An arginine in a loop of the target, a DUF3343 domain-containing protein from Actinomycetota, is met by both chains of an antibody Fv. Everything said here about structure and binding comes from computed predictions, not measurements.

Target sequence: MLFKSGWRNQQTKENLVQDYSVVTFYSTHHALKAEKVLKKEVEILVVPVPRSISANCGIALKFPTSEAKKTEEILARNRVAFEGIFPWPNG

Starting Fv: VH: EVKLQESGGGLVQPGGSMKLSCVASGFTFSEKHMSWVRQSPEKGLEWVAEIKPKSLSYATHYAESVKGKFIISRDDSKSRLYLQMNSLRAEDTGIYYCVLEDIRRLIFDYWGQGTSVTVSS VL: DIQLTQSPAFMAASPGEKVTITCSVSSSDIDYYLHWYQQKSETSPKPWIYGTSNLASGVPVRFSGSGSGTSYSLTISSMEAEDAATYYCQQSDILPLTFGGGTKLEIK

Structure prediction before any mutation:
């Protein structure tokens, strides 16, 4: 009862922890340009494209899902084409 | 279904002014990057101006040939894009298209049918 | 400004013939994300190939795009009558956005 309510509140806080997303690109040039403009404003990591995602370029950028809208806006502002934004596979 | 419909073109004397309008439907206009592109036999396709959505502070950019005399604007509540054209000259003659840019691919996905502008003395 | 020069300005091709249209870019500082549009008489341009090599929705697989640096091309592996149109290249990487002068392709 009370213990379960406190545990549920702890679990609710944990459910608000950020997941990650990945953005994929049409070419290595676009990926590198994206990395340059994003790294100043978003916590990004250069990663291989996950096997579950089809992309024309083998590298992608990983970032917190909460930053997805900001990431898209920065890419649009700097005229960097991208293929899509996908959930990062858990694992 | 995405639709873009331009209006406001016609015949105008050199030095005159004209305002083009584009009515948009079938998408969330307020989130979209919009441009005007014109076409003439002499110059072919020519990008004229762009306007960003509110999230990018409605930033605008212009081709050098129209900077200082054309003004792109939007009314998100009416889903309308505008182009105020001032100090018109013969080289501004053409068909003016309202266009929607895809922010991922940076291609103009959808084009209106165009409105004809003729600047003639 | 980035200038795009299309070649040829005009060509005709027989049914089944391979067609290649080129677009030359004035600066080699970057690889461009180059687009192609198809325009038929009395209609607006339509997206045809985006990002150099990706076919837009509904575009027949006989079309392909390629290129890098300063040289880009659109190829039709086997010309069909419905392919008669004007084709424009466009770069969207650097403002001002610029188009090629067009290649008018007719059927023989």
């Amino acid at each position: 009862m009370l213990f379960k309510s406190g545990w549920r509140n702890q679990q609710t806080k944990e459910n608000l922890v950020q997941d990650y997303s990945v953005v994929t690109f049409y070419s290595t040039h676009h990926a590198l340009k994206a990395e340059k403009v994003l790294k100043k404003e978003v916590e990004i990591l250069v990663v291989p494209v996950p096997r579950s995602i089809s992309a024309n370029c083998g590298i992608a950028l990983k970032f917190p899902t909460s930053e997805a809208k900001k990431t898209e806006e920065i890419l649009a502002r700097n005229r960097v084409a991208f293929e899509g934004i996908f959930p990062w596979p858990n694992g | 279904e995405v639709k873009l419909q331009e209006s406001g073109g016609g015949l105008v004397q050199p030095g005159g002014s004209m305002k083009l309008s584009c009515v948009a439907s079938g998408f969330t206009f307020s989130e979209k990057h919009m441009s005007w592109v014109r076409q003439s036999p002499e110059k072919g396709l020519e990008w004229v101006a762009e306007i960003k959505p509110k999230s990018l502070s409605y930033a605008t950019h212009y081709a050098e040939s129209v900077k200082g005399k054309f003004i792109i604007s939007r009314d998100d509540s009416k889903s309308r894009l505008y182009l105020q054209m001032n100090s018109l000259r013969a080289e501004d003659t053409g068909i003016y298209y309202c266009v929607l840019e895809d922010i991922r691919r940076l291609i103009f996905d959808y084009w209106g049918q165009g409105t004809s502008v003729t600047v003639s003395s | 400004d980035i200038q795009l020069t299309q070649s040829p300005a005009f060509m005709a091709a027989s049914p089944g013939e391979k067609v290649t249209i080129t677009c030359s870019v004035s600066s080699s500082d970057i690889d461009y994300y180059l687009h192609w549009y198809q325009q038929k008489s009395e209609t607006s341009p339509k997206p045809w190939i985006y990002g150099t090599s990706n076919l837009a929705s509904g575009v027949p697989v006989r079309f392909s795009g390629s290129g890098s640096g300063t040289s880009y091309s659109l190829t039709i592996s086997s010309m069909e009558a419905e392919d008669a149109a004007t084709y424009y290249c466009q770069q969207s990487d650097i403002l001002p956005l610029t188009f090629g002068g067009g290649t008018k392709l007719e059927i023989k």

Numbering runs sequentially along each chain, and the arginine is target R79. It forms salt bridges with heavy-chain E50 and E101, hydrogen-bonds to the backbone of light-chain S92, and lies against heavy-chain L106 and light-chain L95 and L97. Each design is built on and compared with the reference, the best so far, which is initially this Fv.

The first design combines L to F at heavy-chain position 56 with L to R at light-chain position 97. The former leucine grazes target E73, A76 and R77, and the latter rests on R79. Against the target, the pair makes for a far worse predicted binder. No reliable pose emerges. Repulsion between arginines is plausible, but neither edit is isolated.

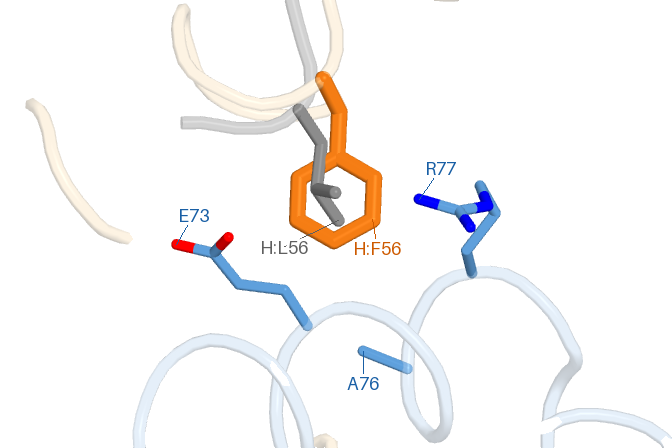
L to F at heavy-chain position 56, with the old side chain gray, the new one orange and target E73, A76 and R77 blue. Here and below, any dashes link polar atoms that lie close in one sampled model; the text follows the consensus of the predictions, so the two can differ.

The next edit is S to W at light-chain position 92, whose backbone bonds to target R79. Carrying it, the binder is expected to attach far less firmly. The complex cannot be placed with confidence, perhaps because the indole is too bulky.

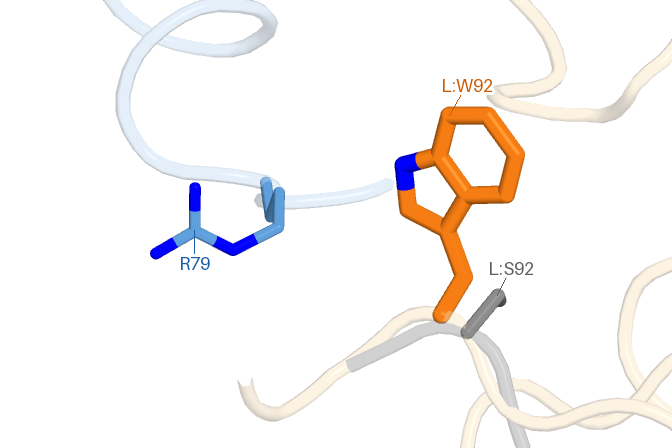
S to W at light-chain position 92, beside target R79.

R to K at heavy-chain position 105 alters a residue that only brushes target Y26 and A81. When this is modeled, the complex is essentially unaffected, and the reference stays. Lysine still brushes Y26, suggesting a peripheral position.

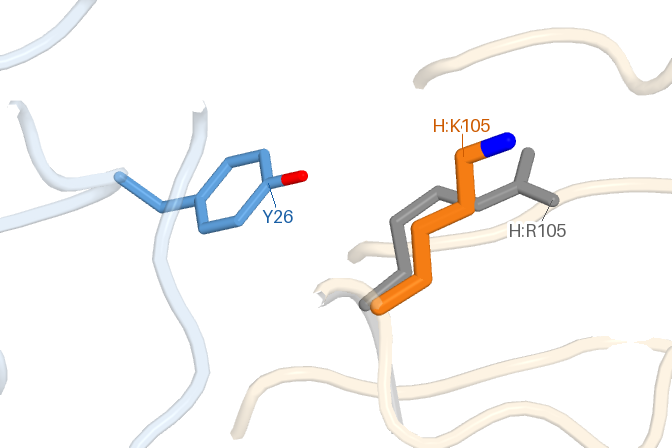
R to K at heavy-chain position 105, near target Y26.

Another design pairs E to S at heavy-chain position 50 with Y to F at light-chain position 33. The glutamate bridges to target R79, while the tyrosine lies against target Y26, H30 and A81. Together they make for a far worse predicted binder. There is no dependable pose to inspect, although the missing carboxylate is a reasonable suspect.

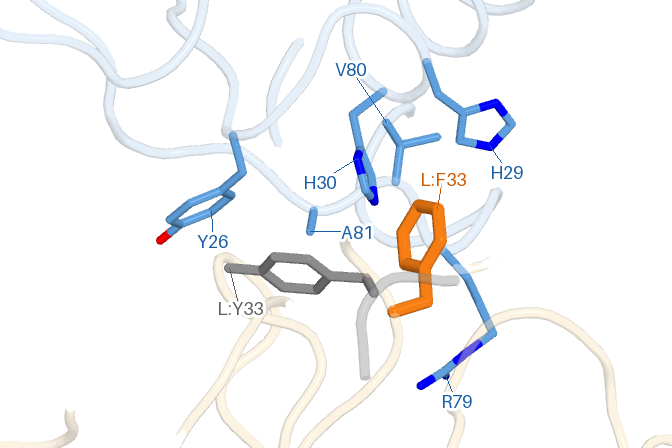
Y to F at light-chain position 33, laid onto the earlier design's pose, with target Y26, H29, H30, R79, V80 and A81.

L to S at heavy-chain position 56 shrinks the side chain that skims target E73, A76 and R77. With serine, the binder is predicted to attach less firmly. The position loses steady contact, and a new hydrogen bond from heavy-chain K52 to the target R77 backbone apparently does not compensate.

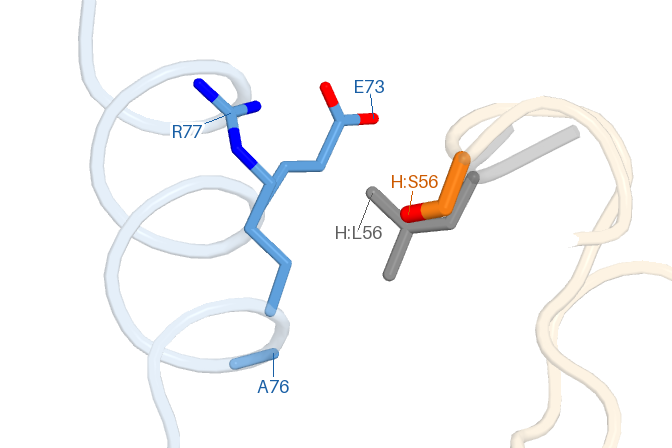
L to S at heavy-chain position 56, with target E73, A76 and R77.

Next come two light-chain edits, N to Y at position 54 and D to G at position 93. The asparagine scarcely reaches target Y26 and N56, and the aspartate grazes target H30, K33 and R79. When both are modeled, the complex is stabilized, and this design becomes the reference. The tyrosine settles against Y26 and N56, the glycine only skims R79, and heavy-chain S55 gains a hydrogen bond to target E73. The ring plausibly buries more surface, but the credit cannot be divided.

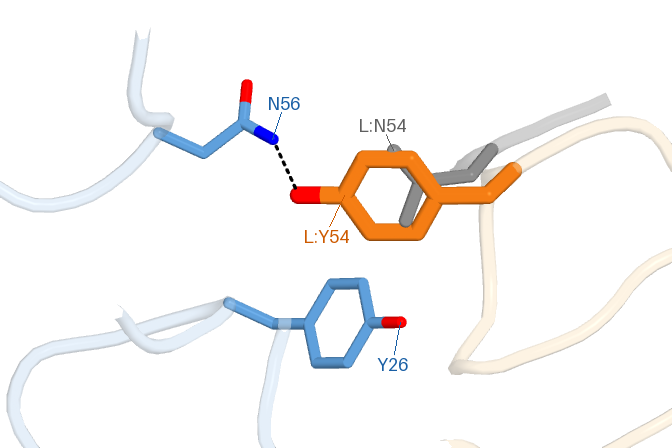
N to Y at light-chain position 54, with target Y26 and N56.

S to D at light-chain position 92 puts an acid where the serine backbone bonds to target R79. Carrying aspartate, the binder is expected to attach less firmly. That bond survives and a salt bridge to R79 appears, but light-chain Y32 loses its backbone hydrogen bond to target H30. A new ion pair may not repay the cost of shedding water and disturbing neighbors.

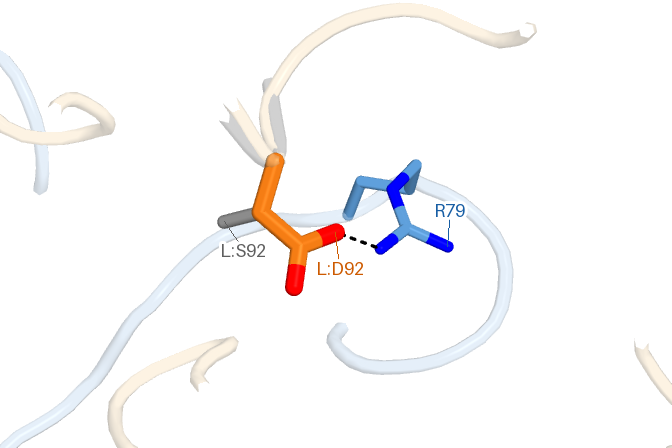
S to D at light-chain position 92, beside target R79.

R to Q at heavy-chain position 104 changes a residue that leans on target F82 and bonds with it backbone to backbone. The edit makes for a worse predicted binder. Glutamine keeps both contacts and bonds to the target E83 backbone, but heavy-chain S55 lets go of target E73 and light-chain contacts shift. Arginine's charge may matter near the acidic E83.

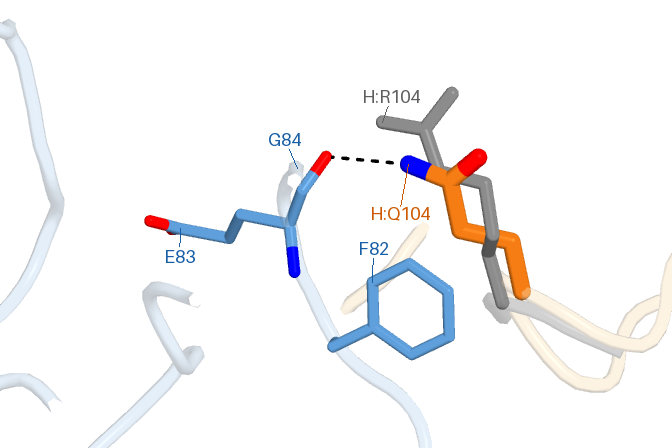
R to Q at heavy-chain position 104, with target F82, E83 and G84.

The following design has two light-chain edits, D to Q at position 29 and S to F at position 92. The aspartate has no lasting target contact, whereas the serine bonds to target R79. In the model, the complex is greatly destabilized. Glutamine remains unengaged, phenylalanine loses the backbone bond, and heavy-chain E101 loses its salt bridge to R79. Crowding at position 92 is the likelier cause, given the tryptophan result.

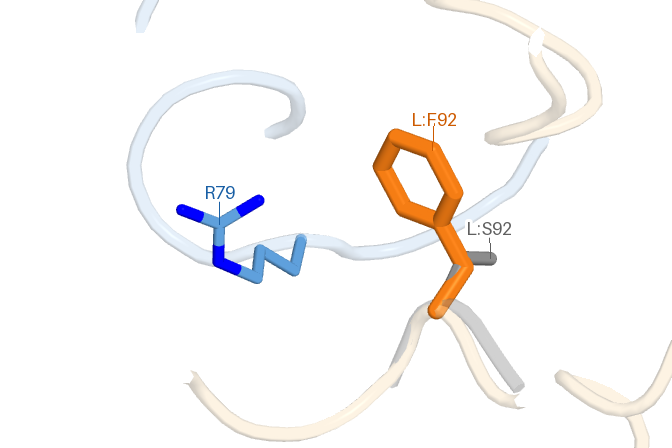
S to F at light-chain position 92, beside target R79.

R to N at heavy-chain position 104 shortens the residue lying along target F82. With asparagine, the binder is predicted to hold less firmly. The F82 contacts persist and bonds form to the target backbone at F82 and E83, while light-chain Y32 loses its bond to target H30. As with glutamine, extra hydrogen bonds seem not to replace arginine's length or charge.

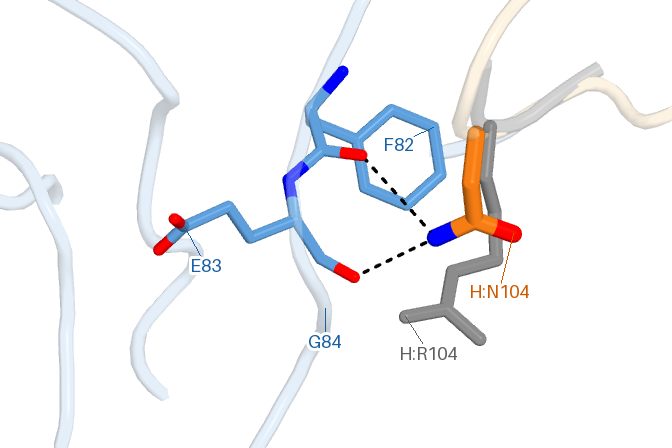
R to N at heavy-chain position 104, with target F82, E83 and G84.

L to Y at light-chain position 97 enlarges a side chain resting on target R79. Against the target, this makes for a worse computed binder. The tyrosine and heavy-chain H61 both hydrogen-bond to R79, but heavy-chain E101 loses its salt bridge. Neutral partners are probably a poor trade for that charged one.

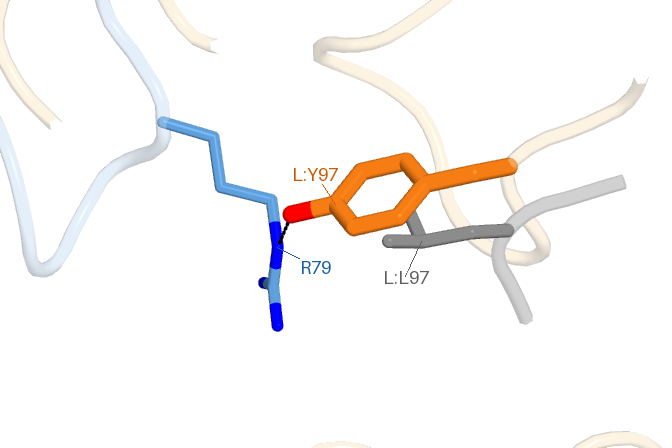
L to Y at light-chain position 97, beside target R79.

G to E at light-chain position 93 adds a side chain where glycine hardly meets target R79. Carrying glutamate, the binder is expected to attach more firmly, and it becomes the reference. The glutamate hydrogen-bonds to target H29 and H30 and forms a salt bridge with K33, although light-chain Y32 gives up contacts with those histidines. It seems to reach a helix that the original, shorter aspartate only grazed.

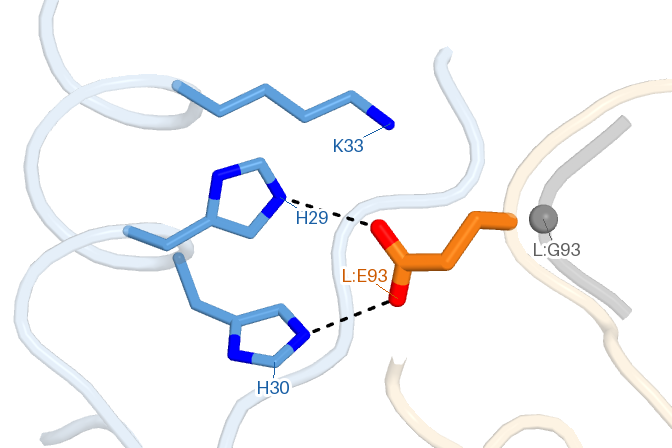
G to E at light-chain position 93, with target H29, H30 and K33.

Y to H at light-chain position 50 changes a framework residue now in marginal contact with target Y26. When it is modeled, the complex is about as stable as before, and the reference stands. Histidine touches Y26 just as lightly, which may explain the indifference.

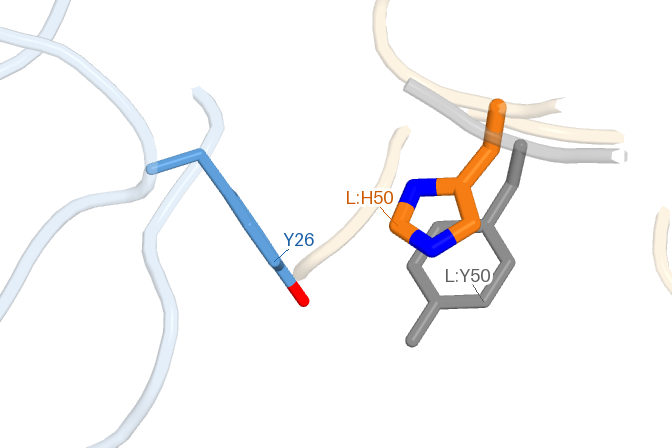
Y to H at light-chain position 50, near target Y26.

Y to R at light-chain position 33 replaces the ring lying against target Y26, H30 and A81. The edit makes for a far worse predicted binder. Arginine keeps H30 and A81, even hydrogen-bonding to H30, but leaves Y26, and heavy-chain L56 slips off target E73. A flexible cation is probably a poor substitute for a ring on this partly aromatic patch.

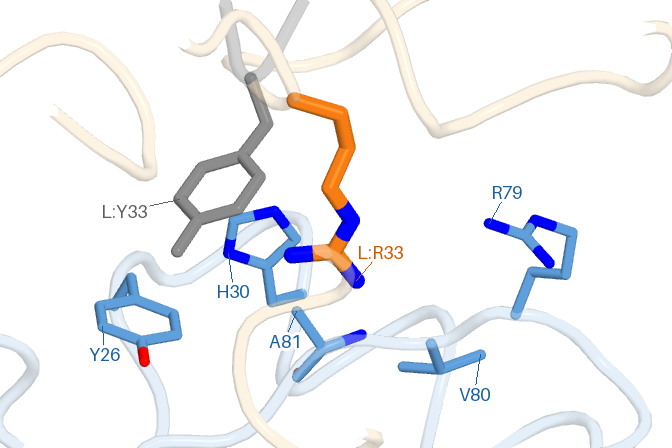
Y to R at light-chain position 33, with target Y26, H30, R79, V80 and A81.

Y to F at light-chain position 33 removes only the hydroxyl from the ring on target Y26, H30 and A81. With phenylalanine, the binder is predicted to attach more firmly, and it becomes the reference. The contacts are unchanged and do not explain the gain. The result does point to E to S at heavy-chain position 50 as the harmful half of the earlier pair, though the background differs.

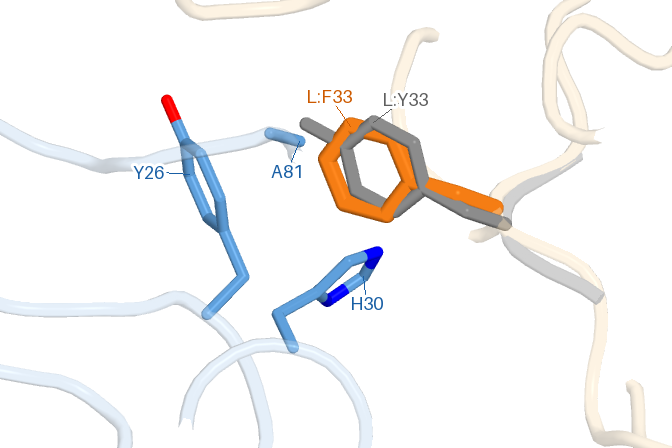
Y to F at light-chain position 33, with target Y26, H30 and A81.

This design is the best overall and is predicted to bind far better than the start. It differs only by light-chain F33, Y54 and E93.

Final Fv: VH: EVKLQESGGGLVQPGGSMKLSCVASGFTFSEKHMSWVRQSPEKGLEWVAEIKPKSLSYATHYAESVKGKFIISRDDSKSRLYLQMNSLRAEDTGIYYCVLEDIRRLIFDYWGQGTSVTVSS VL: DIQLTQSPAFMAASPGEKVTITCSVSSSDIDYFLHWYQQKSETSPKPWIYGTSYLASGVPVRFSGSGSGTSYSLTISSMEAEDAATYYCQQSEILPLTFGGGTKLEIK

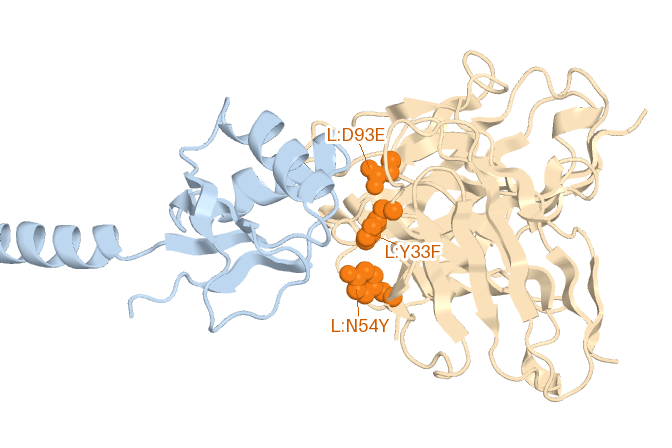
The whole final complex, with the target pale blue, the binder pale orange and side chains that differ from the start as orange spheres.

The predictions favor a binder that surrounds target R79 with acids at heavy-chain positions 50 and 101, leucines at heavy-chain 106 and light-chain 95 and 97, and a small serine at light-chain 92. On the heavy chain, they also favor R104 along target F82 and L56 against target E73 and R77. On the light chain, they favor a nonpolar ring at 33, a glutamate at 93 reaching target H30, and probably a tyrosine at 54 over target Y26 and N56. They disfavor larger residues at light-chain 92 and 97, arginine at light-chain 33, serine at heavy-chain 56 and neutral amides at heavy-chain 104, even when such edits add hydrogen bonds.